The nanobody covered a largely helical surface of an XRE family transcriptional regulator from Paenibacillus. Leucine, alanine and valine side chains made up a hydrophobic patch there, while arginines, glutamates and a serine offered partners for salt bridges and hydrogen bonds.

Target sequence: MNKVNKYRFYESIGLRELRRSRGLSVEAAALLIGIKEDQLCRYEENPSDTPVSLALRIASVLNCDYDLITFAEK

Starting nanobody: QVQLQESGGGLVQAGGSLRLSCAGSGRTSSIEVMAWFRQAPGKEREFVSSIKWDSGRTVYRDSVKGRFTIARDNAANAVYLQMNSLKPEDTAVYYCAAWLPGEPPAYWGQGTQVTVSS

In silico complex, binder last:
Amino acid sequence: MNKVNKYRFYESIGLRELRRSRGLSVEAAALLIGIKEDQLCRYEENPSDTPVSLALRIASVLNCDYDLITFAEK
Amino acid sequence: QVQLQESGGGLVQAGGSLRLSCAGSGRTSSIEVMAWFRQAPGKEREFVSSIKWDSGRTVYRDSVKGRFTIARDNAANAVYLQMNSLKPEDTAVYYCAAWLPGEPPAYWGQGTQVTVSS
């Protein structure tokens, strides 16, 4: 078992929940991320589909460590 | 690299106005979008407004629509936030941010304090 930073699994937050907590509409978030609104909606519904480079941009926009955001399973 | 410098913060009474400025230097011709965020003590940093650099398209958080206006000045490599009808809940440190195409991290300024007294 790899013990590197296992605390990250207990602190994750959903992508949609995080976006709303930052006061961002889908429109505002999509504009900052540089994607279309329907793309963002699809990623919020299926976070595991999010490409890594885009996930990093999303974490930056939402001002949250990438490791604290749930991009794996919904 | 992009360097961002905020200015224009201060103390103002409720109902008053302030104009924040964010001057950019460095690779500013590559900026894709600039935004204002704010953070009150004990709270998470939250979105205020953004402007797409090439189109001028703007977006605002709902609670500031009609009171705040974001504008850009391409010649000065700057973005402004005109804040009218200020309320005590607008009290926060205001941060300017910029994103470049294909670069996930934002460039952030140091922040400027806005304090709205009742």
């Amino acid at each position: 078992m790899n013990k590197v930073n296992k605390y990250r699994f207990y602190e994750s937050i959903g992508l949609r929940e995080l976006r709303r907590s930052r006061g961002l509409s889908v429109e505002a978030a999509a504009l900052l991320i540089g994607i279309k609104e329907d793309q963002l909606c699809r990623y919020e519904e299926n976070p595991s589909d999010t490409p890594v480079s885009l996930a990093l941009r999303i974490a930056s926009v939402l001002n949250c460590d990438y490791d604290l955001i749930t991009f794996a399973e919904k | 690299q992009v360097q961002l410098q905020e200015s224009g913060g201060g103390l103002v009474q409720a109902g008053g106005s302030l104009r924040l400025s964010c001057a950019g230097s460095g690779r500013t011709s590559s900026i894709e979008v600039m935004a204002w965020f704010r953070q009150a003590p004990g709270k998470e940093r939250e979105f205020v407004s953004s402007i797409k650099w090439d189109s001028g398209r703007t977006v605002y958080r709902d609670s500031v629509k009609g009171r705040f206006t974001i504008a850009r000045d391409n010649a000065a490599n700057a973005v402004y936030l005109q804040m009218n009808s200020l309320k005590p809940e607008d009290t926060a440190v205001y941060y300017c941010a910029a994103w470049l195409p294909g670069e996930p991290p934002a460039y952030w300024g140091q922040g400027t304090q806005v304090t709205v007294s009742s």

All structures and outcomes described here came from computation, and none was measured. Residues are numbered sequentially along each chain rather than by an antibody convention, and each protein happened to have its own Arg57.

In the starting model, CDR2 lay against target Glu27, Ala28, Leu31 and Leu32, and CDR3 against the helix bearing target Leu56, Arg57, Ser60 and Val61. CDR1 touched both regions, and framework residues reached target Arg22. Each mutant was made from, and compared with, the best design so far, called the parent sequence.

The first mutant, R57Y, altered binder Arg57 in CDR2, which formed salt bridges with target Glu27 and Glu37 and rested against Leu31. With this replacement, engagement with the target was predicted to be preserved. Tyrosine hydrogen-bonded to Glu27 and still met Leu31, apparently an adequate substitute despite its lack of charge. The parent sequence was kept.

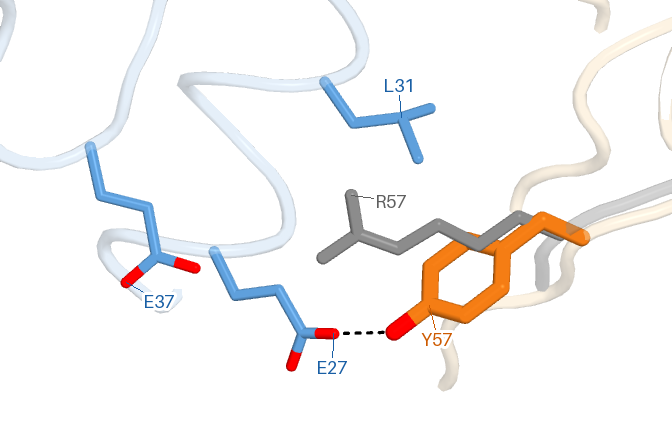
R57Y with target Glu27, Leu31 and Glu37, the old side chain in gray, the new one in orange and target residues in blue. Each close-up shows one of several predicted models, with close polar atoms joined by dashes; the text follows the consensus of the predictions, so the two can differ.

L100F changed CDR3 Leu100, whose backbone hydrogen-bonded to target Arg57. In a word, the prediction was better. Phenylalanine only grazed that arginine, and binder Glu44 stopped packing against target Arg22, so the contacts did not explain the gain. L100F was carried forward.

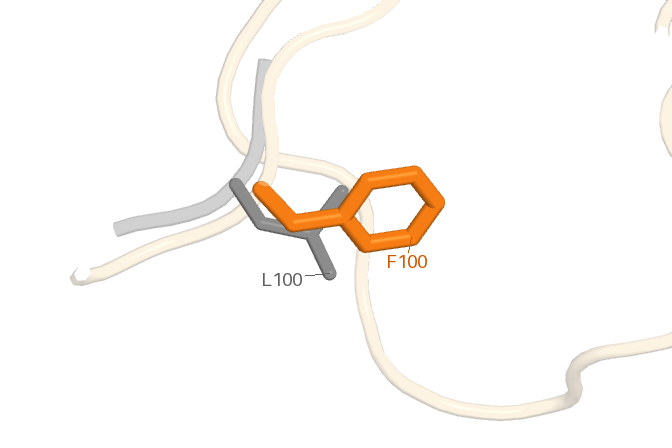
L100F, with no target residue close enough to be drawn.

P104Y replaced CDR3 Pro104, which lay against target Leu56 and Arg57 and made a backbone hydrogen bond to Ser60. Predicted binding went down. Tyrosine retained these contacts, and the backbone of binder Glu103 gained a hydrogen bond to target Arg57, leaving no evident cause for the decline. Proline stayed.

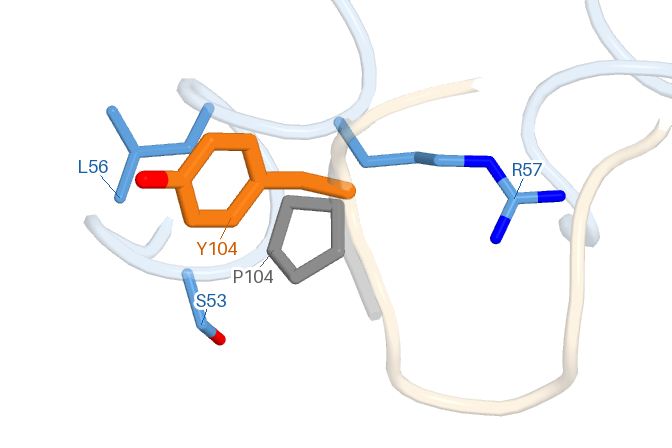
P104Y beside target Ser53, Leu56 and Arg57.

V33L lengthened the side chain of CDR1 Val33, which touched target Leu32. The mutant fell far short of the parent sequence in modelled binding. It could not be placed reliably on the target, perhaps because the space beside Leu32 suited a compact, beta-branched residue.

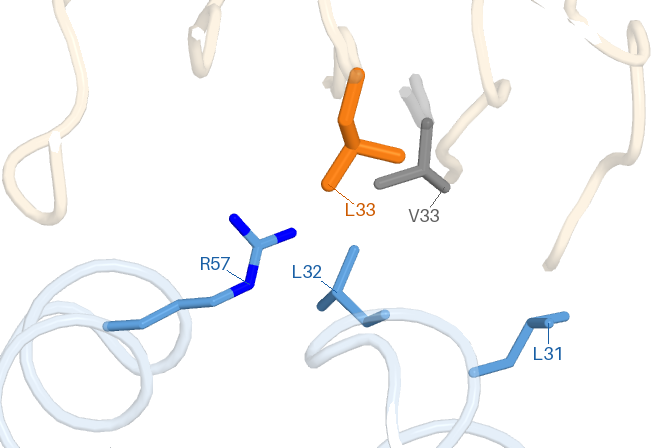
V33L near target Leu31, Leu32 and Arg57.

V33F put an aromatic ring in place of the same valine next to target Leu32. Against the parent sequence, it lost heavily on predicted binding. Again no dependable complex emerged. Both larger residues were hydrophobic, which suggested that size or shape was the constraint, and Val33 was retained.

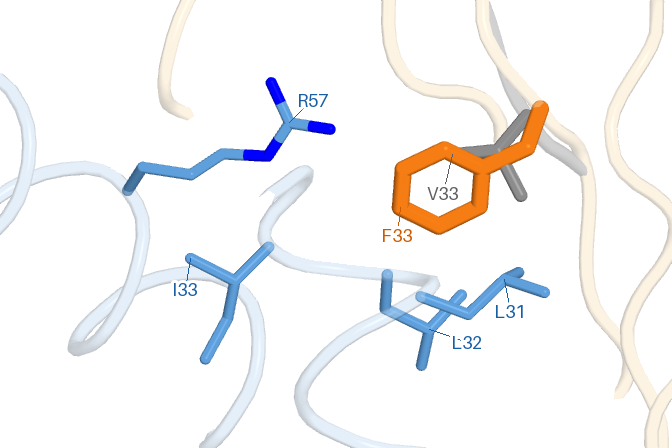
V33F laid onto the earlier design's pose, with target Leu31, Leu32, Ile33 and Arg57.

R57G removed the side chain of binder Arg57, which in the current parent paired with target Glu27 and leaned on Leu31. With glycine there, engagement was expected to be severely impaired. The model found no convincing binding arrangement. Unlike tyrosine, glycine offered neither a polar side chain for Glu27 nor a surface to cover Leu31, a plausible reason for the difference.

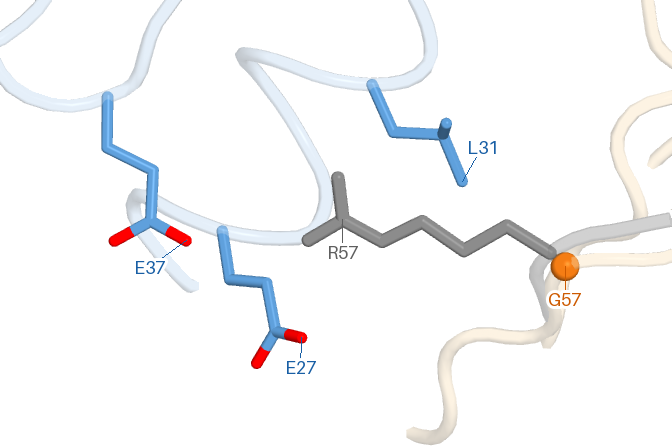
R57G with target Glu27, Leu31 and Glu37.

R57L/W99S changed that arginine together with CDR3 Trp99, which contacted target Leu32, Arg57 and Val61 and hydrogen-bonded to Ser60. The computed verdict, in a word, was worse. The nanobody adopted a different pose, with its Leu57 just brushing target Leu32 and Val61 and its Ser99 against Glu27 and Ala28. Losing two large side chains probably undermined the original arrangement, although their effects could not be separated.

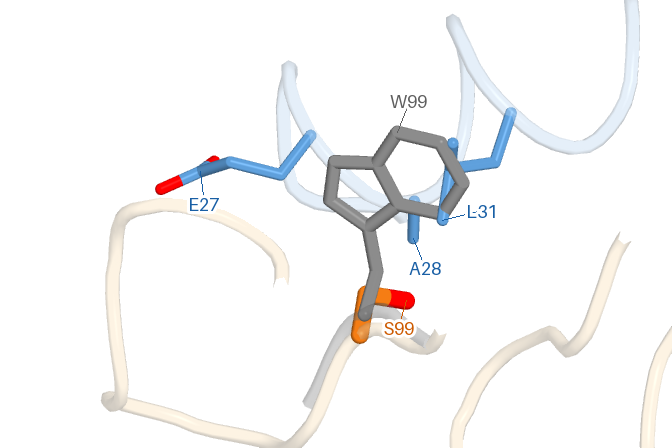
W99S with target Glu27, Ala28 and Leu31, the old binder laid onto the new pose.

R57N placed a short amide where binder Arg57 reached target Glu27 and Leu31. Predicted binding dropped sharply. No trustworthy pose was obtained. Asparagine was presumably too short to span both partners as arginine and tyrosine had, and the parent sequence kept its arginine.

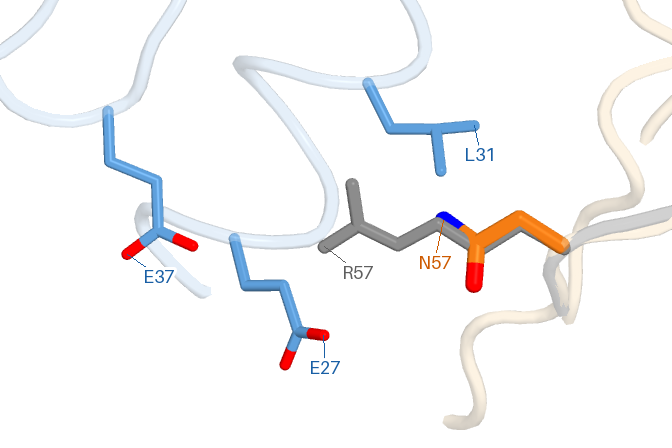
R57N laid onto the earlier design's pose, with target Glu27, Leu31 and Glu37.

S50M replaced the small, polar Ser50 of CDR2, which touched target Leu32. This mutant outperformed the parent sequence in modelled binding. Methionine lay across both Leu31 and Leu32, although binder Phe37 lost contact with the latter. A flexible, nonpolar chain probably covered the two leucines better than serine could. S50M was carried forward.

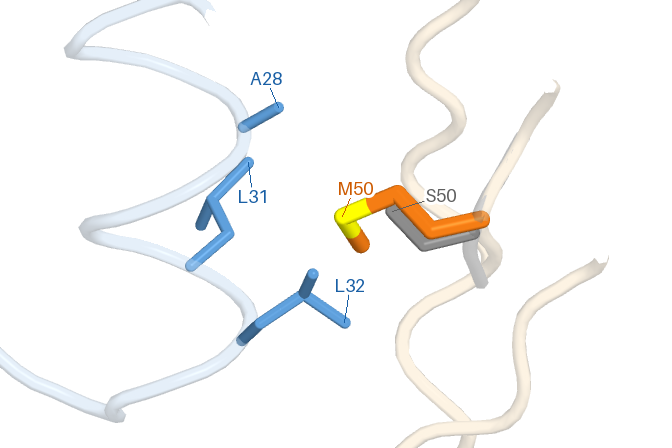
S50M beside target Ala28, Leu31 and Leu32.

P105R altered CDR3 Pro105, which made only glancing contact with target Ser60. Against the parent sequence, it won on predicted binding. Arginine was just as marginal a partner for Ser60, so the contacts gave no reason for the improvement. P105R joined the parent sequence.

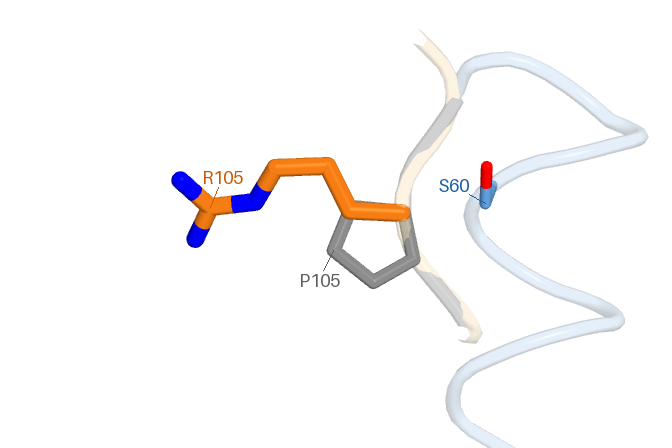
P105R near target Ser60.

W99Y/E103G changed two CDR3 residues: Trp99, which lay against target Leu32, Arg57 and Val61 and bonded to Ser60, and Glu103, which scarcely reached target Arg57. With both replacements, engagement was predicted to be greatly weakened. Tyrosine kept Leu32 and Val61 but hydrogen-bonded to the Val61 backbone instead of Ser60, while Gly103 remained peripheral. Binder Glu32 lost its salt bridge to target Arg57, and binder Phe47 and Arg57 parted from target Leu32 and Leu31, respectively. The disturbance appeared to spread across the interface, but this mutant alone could not assign it to either replacement.

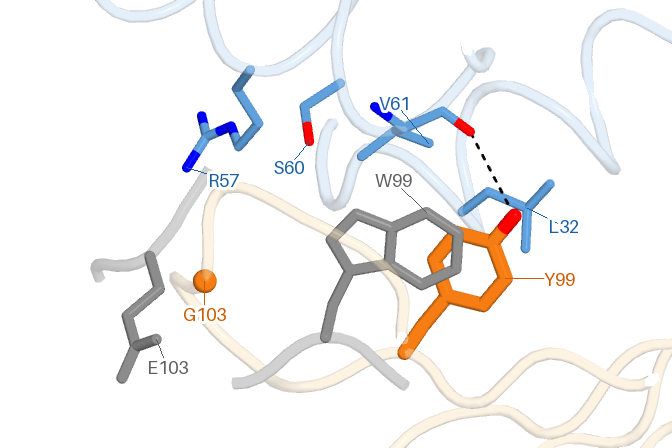
W99Y/E103G with target Leu32, Arg57, Ser60 and Val61.

P104Y/A106G altered Pro104, which rested on target Leu56 and Arg57, and its CDR3 neighbour Ala106; both made backbone hydrogen bonds to target Ser60. Summed up in a word, predicted binding was better. The new residues kept all these contacts, while binder Trp99 lost touch with target Leu32. Glycine may have let the loop accommodate a tyrosine that had been unfavorable alone, but the parent had also acquired S50M and P105R since that test. Both replacements were carried forward.

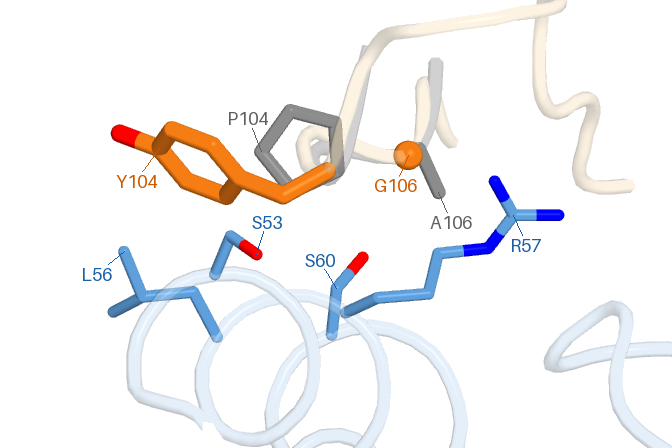
P104Y/A106G with target Ser53, Leu56, Arg57 and Ser60.

W99Y was then made alone, at a point when binder Trp99 contacted target Arg57 and Val61 and hydrogen-bonded to Ser60. Computed binding fell steeply. Tyrosine touched all three residues, but its hydrogen bond went to the backbone of Ser60. The larger indole and the placement of its donor seemed hard to imitate, and W99Y probably accounted for much of the loss in W99Y/E103G.

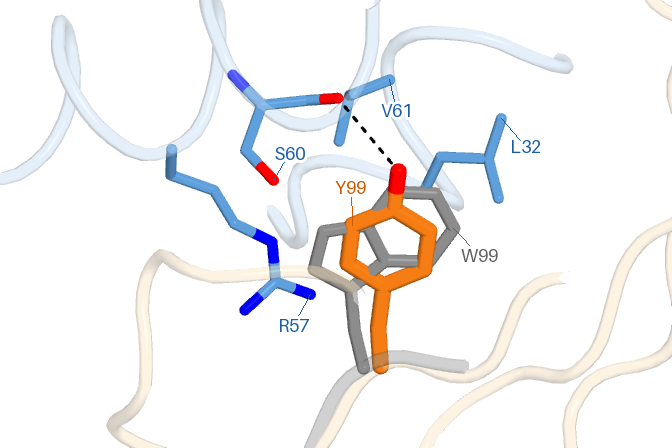
W99Y among target Leu32, Arg57, Ser60 and Val61.

E32R reversed the charge of CDR1 Glu32, the salt-bridge partner of target Arg57. The nanobody carrying it underperformed the parent sequence in predicted binding. The new arginine hydrogen-bonded to the backbone of target Leu31 and Leu32, and binder Trp99 lost contact with target Arg57. Glutamate may have both balanced that arginine's charge and held it against the tryptophan.

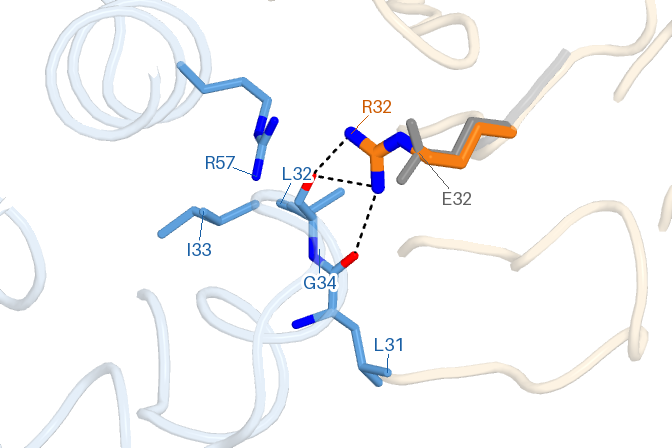
E32R with target Leu31, Leu32, Ile33, Gly34 and Arg57.

M50F/R57N changed two CDR2 residues: Met50, on target Leu31 and Leu32, and Arg57, on target Glu27 and Leu31. Against the parent sequence, the pair lost on modelled binding. Phenylalanine reached target Ala28 and both leucines, but asparagine found no lasting partner. Binder Phe47 lost target Ala28 and Leu32, and binder Val59 lost Glu27, while binder Arg45 gained contact with target Asn63 and binder Lys52 bonded to the Leu31 backbone. The new ring may have crowded Phe47, although the earlier R57N result meant that M50F could not be blamed with confidence.

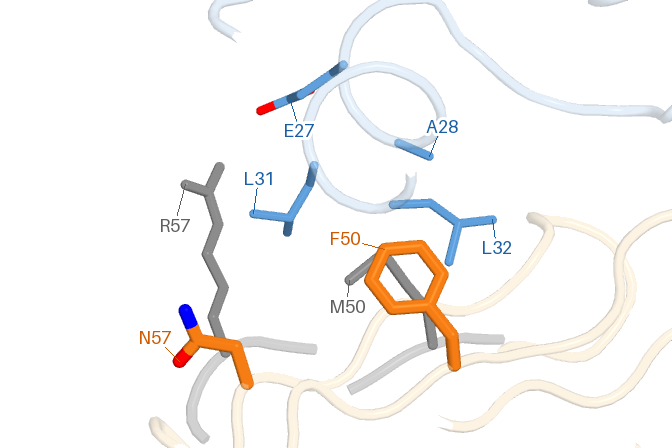
M50F/R57N with target Glu27, Ala28, Leu31 and Leu32.

G106N added a side chain to CDR3 Gly106, whose backbone hydrogen-bonded to target Ser60. With this replacement, engagement was expected to be impaired. Asparagine lost the bond and only skimmed Ser60, although binder Trp99 regained target Leu32. Alanine and glycine had both supported the bond, suggesting that a small residue let the backbone approach closely.

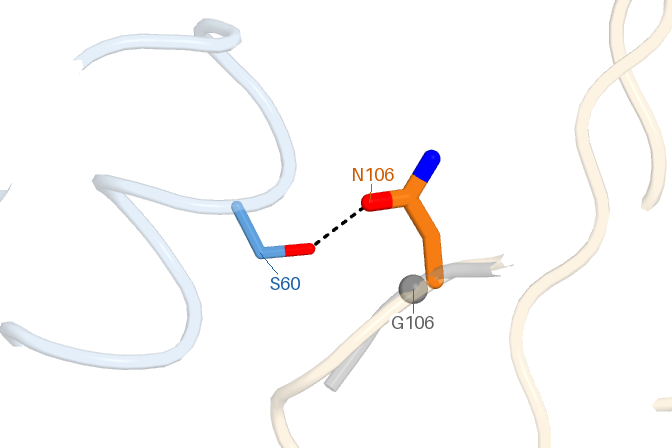
G106N beside target Ser60.

M50S/G106L returned binder Met50, which covered target Leu31 and Leu32, to serine and put leucine at Gly106, the backbone partner of target Ser60. In brief, the prediction was far worse. The mutant had no well-defined position on the target. Reduced hydrophobic coverage and crowding near Ser60 were both plausible causes, and neither replacement was kept.

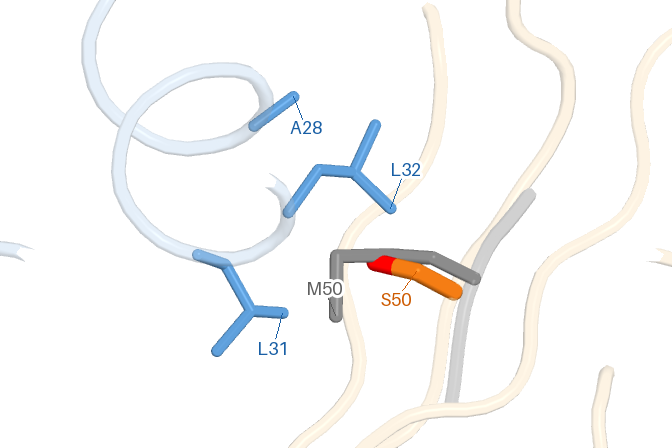
M50S with target Ala28, Leu31 and Leu32.

E103Q/R105H changed CDR3 Glu103, whose backbone now hydrogen-bonded to target Arg57, and Arg105, which lightly touched target Ser60. Predicted binding stayed about level. Glutamine kept the backbone bond and histidine remained at the margin, suggesting that these contacts did not need the original pair of charges. The parent sequence was retained.

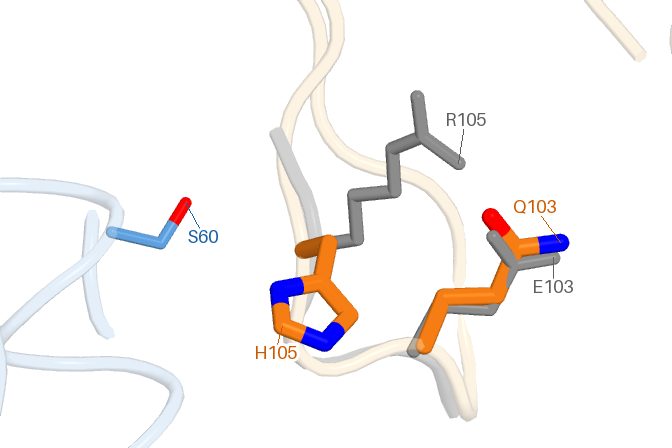
E103Q/R105H near target Ser60.

The best design overall carried S50M/L100F/P104Y/P105R/A106G. It was predicted to bind far better than the starting nanobody, and its interface was modelled with confidence.

Final sequence: QVQLQESGGGLVQAGGSLRLSCAGSGRTSSIEVMAWFRQAPGKEREFVSMIKWDSGRTVYRDSVKGRFTIARDNAANAVYLQMNSLKPEDTAVYYCAAWFPGEYRGYWGQGTQVTVSS

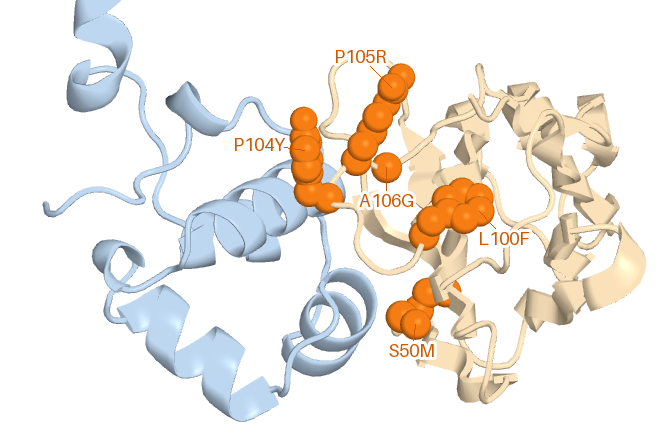
The whole final complex, with the target in pale blue, the binder in pale orange and side chains that differ from the start as orange spheres.

Taken together, the predictions favored closely fitted hydrophobic cover for target Leu31 and Leu32, with methionine at binder position 50 and a compact valine at 33. Binder position 57 called for a long side chain with a polar tip, arginine or tyrosine, able to reach target Glu27 while lying on Leu31. Binder Glu44, Phe47, Lys52 and Val59 completed this side of the interface but were never varied.

Around target Arg57, Ser60 and Val61, the predictions favored glutamate at binder position 32, tryptophan at 99, and a CDR3 backbone able to hydrogen-bond to Ser60, with a small residue at 106. Binder Tyr104 was favored only in a design that also carried Gly106, and Phe100 and Arg105 helped for reasons the contacts did not reveal. The changes to avoid, on these predictions, were enlarging binder Val33 or putting a bulky residue at 106, shortening binder Arg57 to glycine or asparagine, reversing the charge of Glu32, and exchanging Trp99 for a smaller side chain.